Student: Our target is an ANTAR domain-containing protein from Actinomycetes. The site mixes charged, polar and oily side chains across helices and loops, so how can an antibody Fv cover it while repaying the polar groups for the water they lose?

The target sequence is: MPDSSAAEAAVAGKATPGTGDTVEGPAAERVEELEELQDENAQLQEAVRSHAVVDQAIGVVIALGRLTPDQGWRVLREISQRTNVKLRDVARLLIDWARTGRLDDGIRTELEQQLGRVRSARDHA

The starting Fv is: VH: EVQLVQSGAEVKKPGSSVKVSCKASGYTLSKYKISWVRQAPGQGLEWMGEINLKYGLIYYAQKFQGRVTITADESTSTAYMELSSLRSEDTAVYYCARNNPDLGAMDYWGQGTLVTVSS VL: NFMLTQPHSVSESPGKTVTISCTRSSGSIGDQYVQWYQQRPGSAPTTVIYRDDERPSGVPDRFSGSIDSSSNSASLTISGLKTEDEADYYCQSEDYETGEVVFGGGTKLTVL

Tutor: We can compare each design with the reference, meaning the best one so far. Every structure and binding outcome here is computed, and none comes from measurement. Numbering runs sequentially along each chain, without an antibody scheme. Binder residues are marked VH or VL, and all others belong to the target.

Student: Describe how a design with VH Tyr59 to Asp and VH Asn100 to Leu binds compared with the start.

Tutor: It is predicted to bind more weakly. In CDR-H2, VH Tyr59 lies against Lys86 and hydrogen-bonds to Asp89, while VH Asn100 only grazes Asn84. The variant has no reliable placement. Losing the ring and bringing an acid near Asp89 could hurt, but the two swaps cannot be separated.

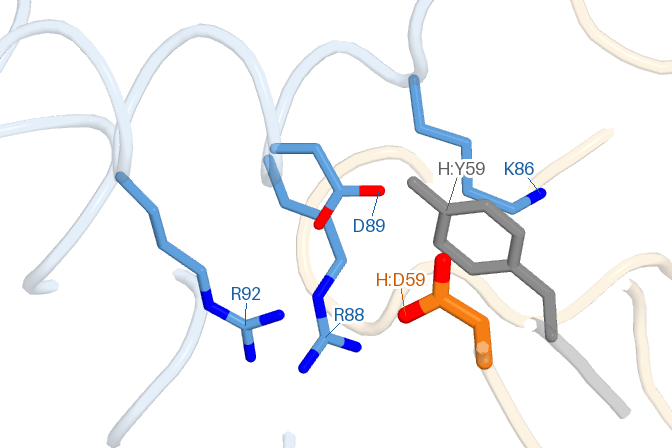
VH Tyr59 to Asp, with the old side chain gray, the new one orange, and target Lys86, Arg88, Asp89 and Arg92 blue. In every panel, a dashed line is a polar contact in that particular model; the text counts only contacts that most of the models share.

Student: Is there any binding benefit from VL Tyr96 to Val?

Tutor: No predicted benefit, and no harm, so the reference stays. The binder shifts, and valine meets Trp73 and Leu87 as tyrosine does. A smaller hydrophobic group seems sufficient at this CDR-L3 position.

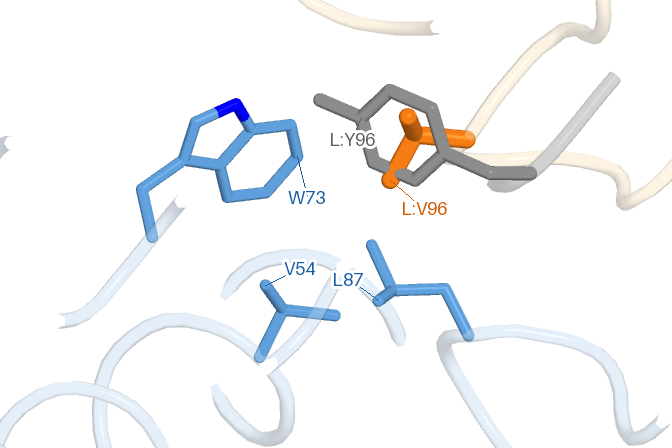
VL Tyr96 to Val, with target Val54, Trp73 and Leu87.

Student: Tell me whether VH Tyr59 to Phe gains or loses affinity.

Tutor: It loses predicted affinity. In a shifted pose, the ring rests against Lys86 and Arg88, but the hydrogen bond to Asp89 is gone. Since phenylalanine lacks only the hydroxyl, that group probably matters.

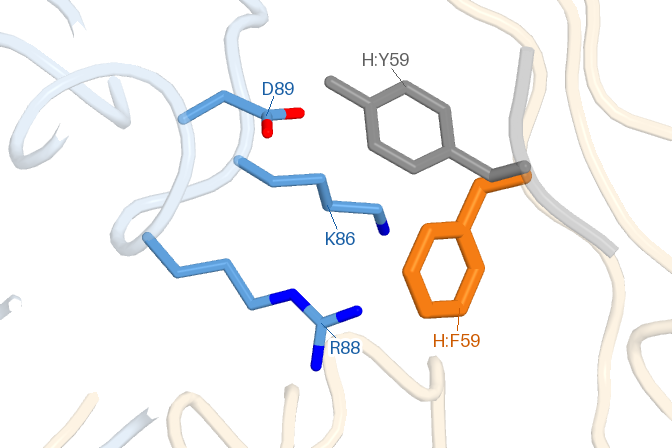
VH Tyr59 to Phe, with target Lys86, Arg88 and Asp89.

Student: Explain what VL Glu94 to Tyr does to binding.

Tutor: It severely impairs modelled binding. The CDR-L3 glutamate forms a salt bridge with Lys86, and with tyrosine the complex cannot be placed with confidence. Lost charge pairing, added bulk or both may be responsible.

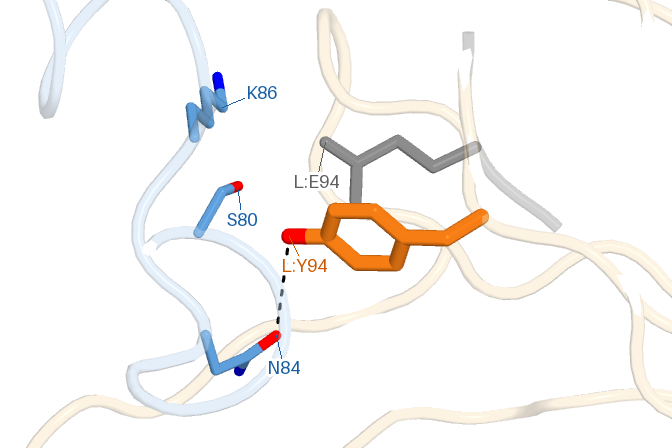
VL Glu94 to Tyr, with target Ser80, Asn84 and Lys86.

Student: If the binder carries VH Leu103 to Ile, does binding get stronger?

Tutor: Yes, it is predicted to, and this design becomes the reference. The CDR-H3 leucine has no lasting target contact, and isoleucine only brushes Gln81. As the pose shifts, the VH Pro101 backbone gains a hydrogen bond to Gln81, while VH Tyr55 loses its bond to Asp104. The benefit looks indirect, perhaps because branching nearer the backbone reshapes the loop.

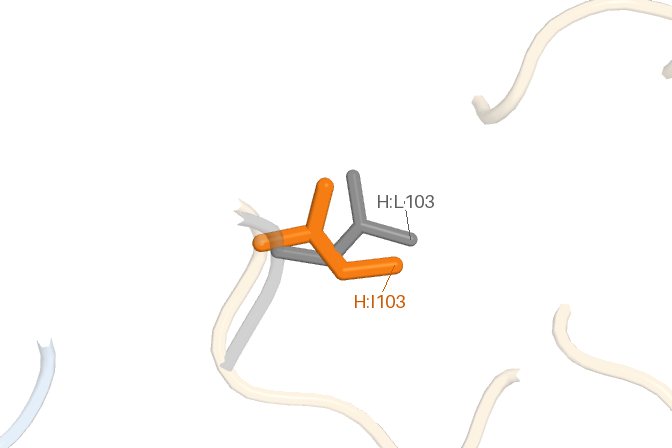
VH Leu103 to Ile, with the old binder overlaid on the new pose.

Student: Is the interaction likely to be reinforced by VL Gly30 to Ser?

Tutor: No, it is expected to stay about the same, so glycine remains. Its backbone in CDR-L1 hydrogen-bonds to Arg77, whereas serine just skims Trp73 and Arg77. That particular bond appears dispensable.

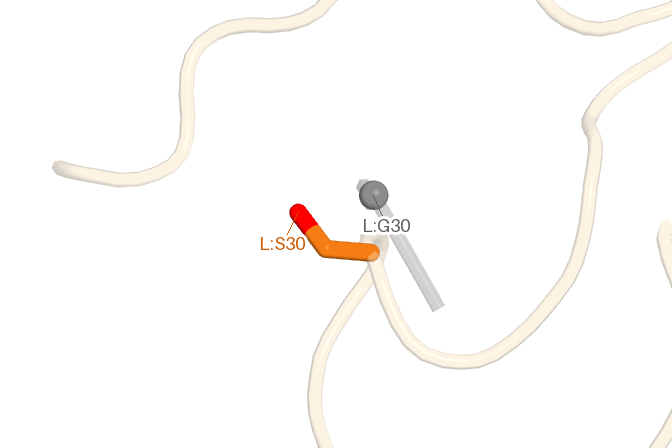
VL Gly30 to Ser, with no target residue near enough to draw.

Student: How does a design with VH Tyr32 to Gln and VH Glu50 to Trp compare with the reference?

Tutor: Its predicted binding is far weaker. In the reference, VH Tyr32 hardly reaches Asn84, but VH Glu50 forms a salt bridge with Lys86. No dependable pose emerges for the variant. Replacing that acid with a bulky indole is the likelier cause, though neither swap is tested alone.

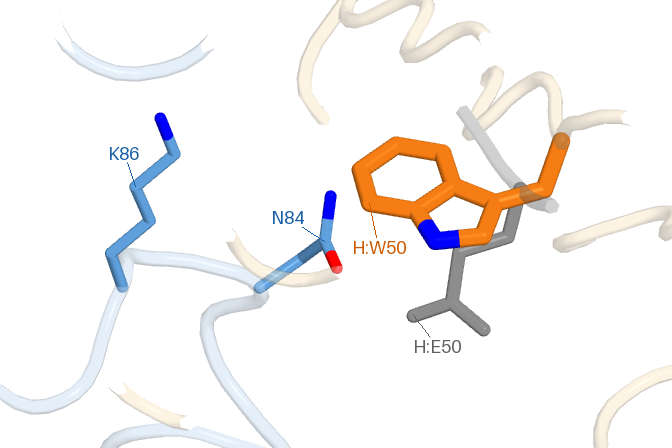
VH Glu50 to Trp, with target Asn84 and Lys86.

Student: Does VL Gln32 to Met bring any benefit?

Tutor: Yes, a predicted benefit, and it joins the reference. Glutamine makes only glancing contact with Arg77 and Leu87, while methionine settles against both. Its flexible, nonpolar chain plausibly suits the leucine and the hydrocarbon stretch of the arginine, even though VL Glu94 loses its packing against Lys86.

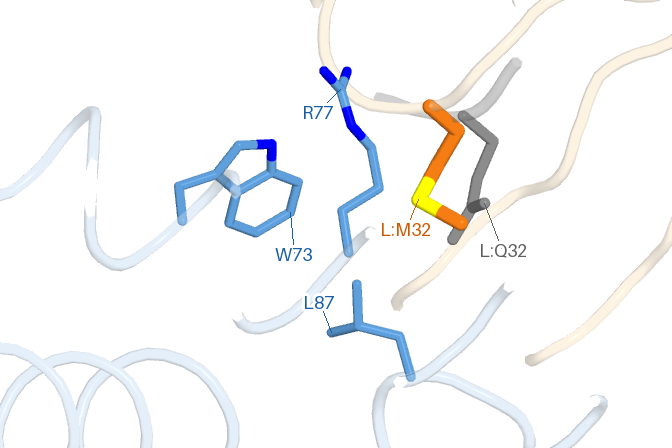
VL Gln32 to Met, with target Trp73, Arg77 and Leu87.

Student: Does pairing VH Tyr55 to Gly with VH Asp102 to Thr gain or lose affinity?

Tutor: It loses a great deal of computed affinity. VH Tyr55 covers Thr83, Val85, Asp104 and Ile107, whereas VH Asp102 lightly touches Gln81 and Arg82. The variant's placement is uncertain. Removing that broad aromatic surface could explain the loss, but the other swap may contribute.

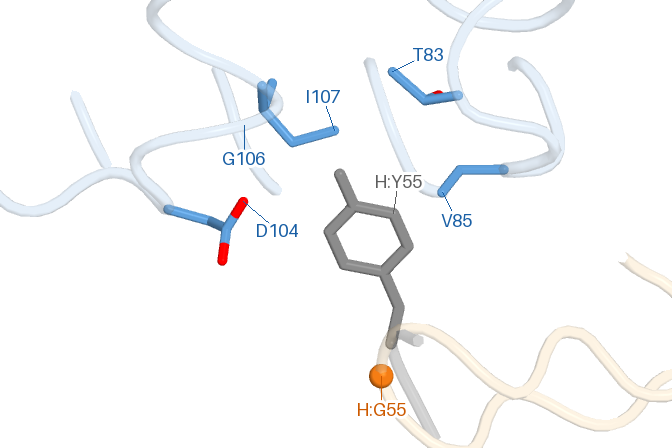
VH Tyr55 to Gly, overlaid on the earlier pose, with target Thr83, Val85, Asp104, Gly106 and Ile107.

Student: Explain what VH Pro101 to Tyr and VL Thr98 to Glu do together.

Tutor: They impair predicted binding. Both positions keep their backbone hydrogen bonds, to Gln81 and Arg88 respectively. Tyrosine also retains proline's contact with Asn84, but loses Arg82. That loss, or a less rigid loop, may matter, although the glutamate cannot be ruled out.

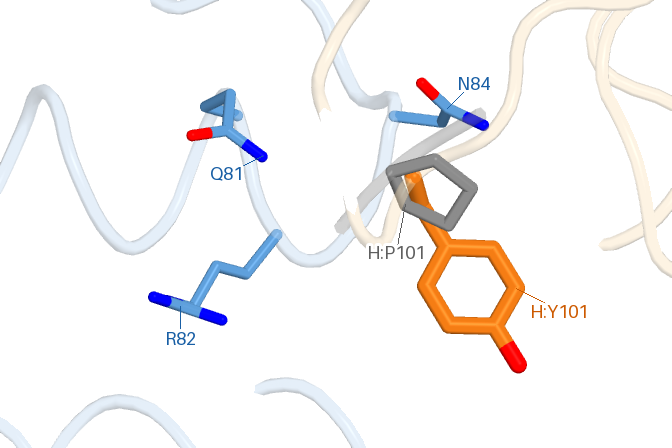
VH Pro101 to Tyr, with target Gln81, Arg82 and Asn84.

Student: If the binder carries VH Gly104 to Asp, does it bind more strongly?

Tutor: No, it is predicted to weaken sharply. Glycine scarcely meets Gln81. Aspartate presses against it, as VL Tyr33 now does, and Gln81 loses its hydrogen bonds to the VH Pro101 backbone and VL Arg51. The added contact seems to displace more useful ones.

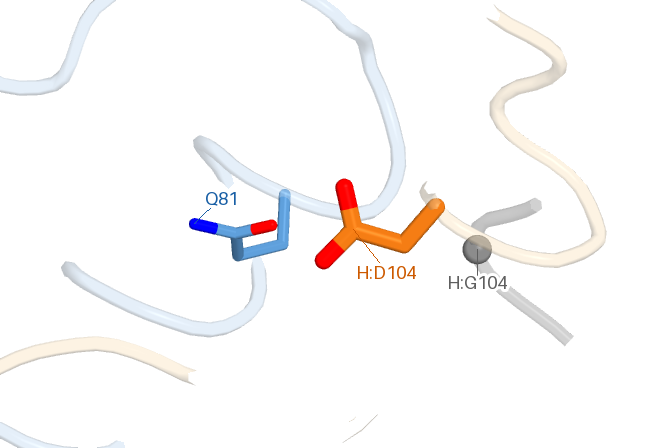
VH Gly104 to Asp, with target Gln81.

Student: Is VH Gly104 to Val likely to reinforce the interaction?

Tutor: No, it is expected to undermine it badly. Valine also sits against Gln81, the same hydrogen bonds disappear, and VL Met32 loses its hold on Leu87. With charged and nonpolar replacements faring alike, I infer that there is little room for a side chain.

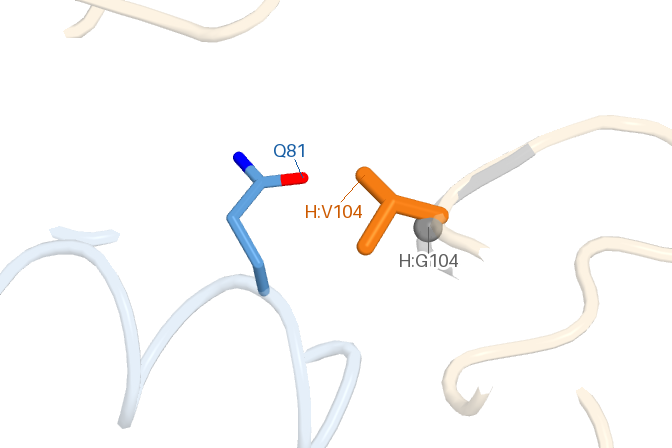
VH Gly104 to Val, with target Gln81.

Student: Describe how a design with VH Lys33 to Ala and VL Gly99 to Gln binds.

Tutor: It is predicted to bind more tightly than the reference, and both swaps are carried forward. In CDR-H1, alanine keeps the contact with Asn84 while removing a positive charge near Lys86. In CDR-L3, glutamine trades glycine's backbone bond to Lys86 for packing against Lys86 and Arg88 and a hydrogen bond to Asp89. VL Met32 loses its Leu87 contact. Reduced repulsion and the new bond could each help, so neither swap gets sole credit.

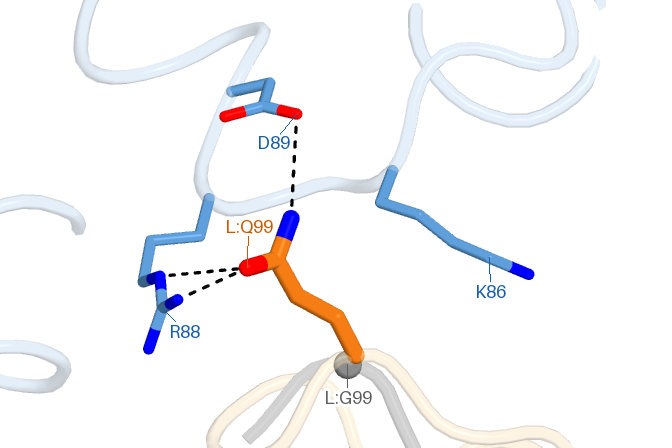
VL Gly99 to Gln, with target Lys86, Arg88 and Asp89.

Student: Any benefit from VH Ala33 to Leu with VH Pro101 to Glu?

Tutor: None, the pair is a large predicted liability. Leucine contacts Lys86 instead of Asn84. Glutamate gives up proline's contacts with Gln81 and Arg82, meeting Asn84 and bonding to the Lys86 backbone, but it lies near the similarly charged Asp89. VL Arg51 also loses its links to Glu78 and Gln81, and VH Asn99 its backbone bond to Asn84. This wider disruption probably outweighs the new contacts.

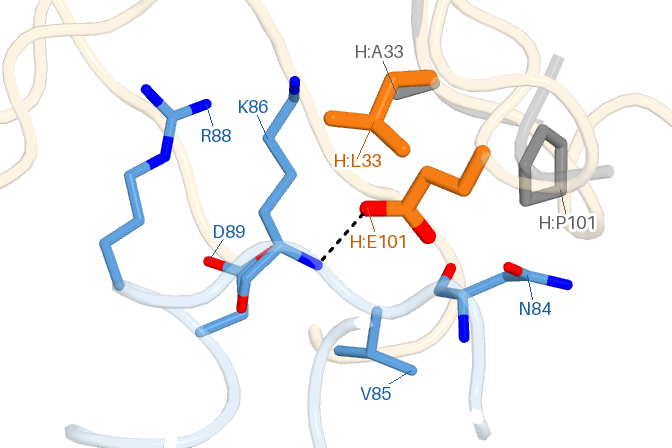
VH Pro101 to Glu and VH Ala33 to Leu, with the old binder overlaid on the new pose beside target Asn84, Val85, Lys86, Arg88 and Asp89.

Student: Tell me whether VL Val101 to Asp gains or loses affinity.

Tutor: Neither; predicted affinity is about unchanged, and valine stays. It only grazes Lys86, whereas aspartate forms a salt bridge there. However, VL Glu94 loses its own bridge to that lysine, and VL Asp31 loses a backbone bond to Arg77. Despite some added packing nearby, one acid seems simply to replace another.

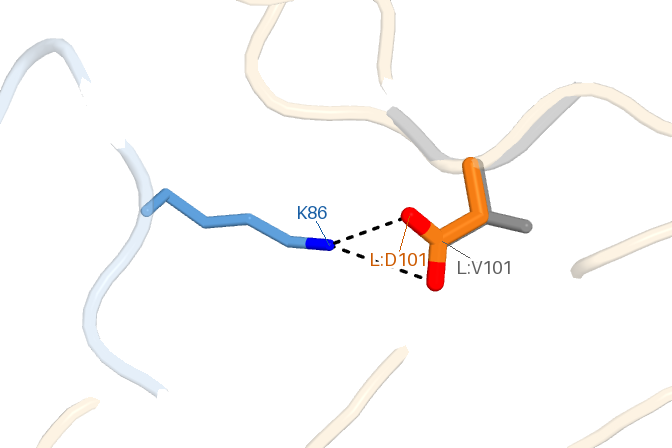
VL Val101 to Asp, with target Lys86.

Student: Which design comes out best overall?

Tutor: The one combining VH Leu103 to Ile, VL Gln32 to Met, VH Lys33 to Ala and VL Gly99 to Gln. It is predicted to bind far better than the start, with a confidently modelled interface.

Its sequence is: VH: EVQLVQSGAEVKKPGSSVKVSCKASGYTLSKYAISWVRQAPGQGLEWMGEINLKYGLIYYAQKFQGRVTITADESTSTAYMELSSLRSEDTAVYYCARNNPDIGAMDYWGQGTLVTVSS VL: NFMLTQPHSVSESPGKTVTISCTRSSGSIGDMYVQWYQQRPGSAPTTVIYRDDERPSGVPDRFSGSIDSSSNSASLTISGLKTEDEADYYCQSEDYETQEVVFGGGTKLTVL

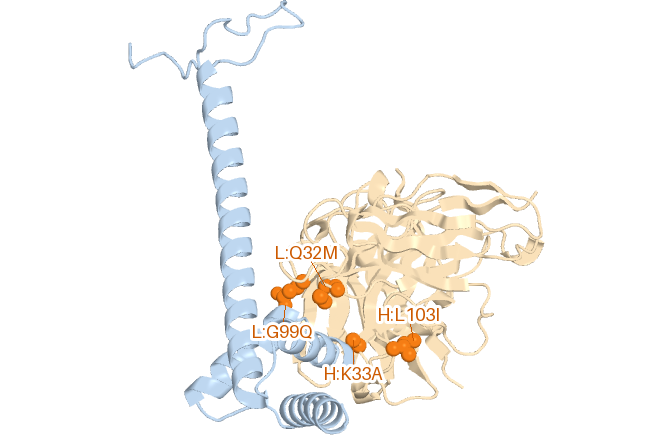
The whole final complex, with the target pale blue, the binder pale orange and the changed side chains as orange spheres.

Student: So what does this target want from a binder?

Tutor: The predictions favor acids at VH position 50 and VL position 94 to pair with Lys86. They favor tyrosine at VH position 59, whose hydroxyl reaches Asp89, and probably a broad ring at VH position 55 over Val85 and Ile107. Alanine at VH position 33 and glutamine at VL position 99 are favored as a pair. Around Trp73, Arg77 and Leu87, nonpolar side chains suit the surface: methionine at VL position 32, and tyrosine or valine at VL position 96.

Near Gln81, the favored CDR-H3 has VH Ile103, VH Gly104 and probably VH Pro101. The predictions argue against crowding Gln81 out of its hydrogen bonds or replacing the acids around Lys86 with aromatics, and they show no gain from a further acid at VL position 101.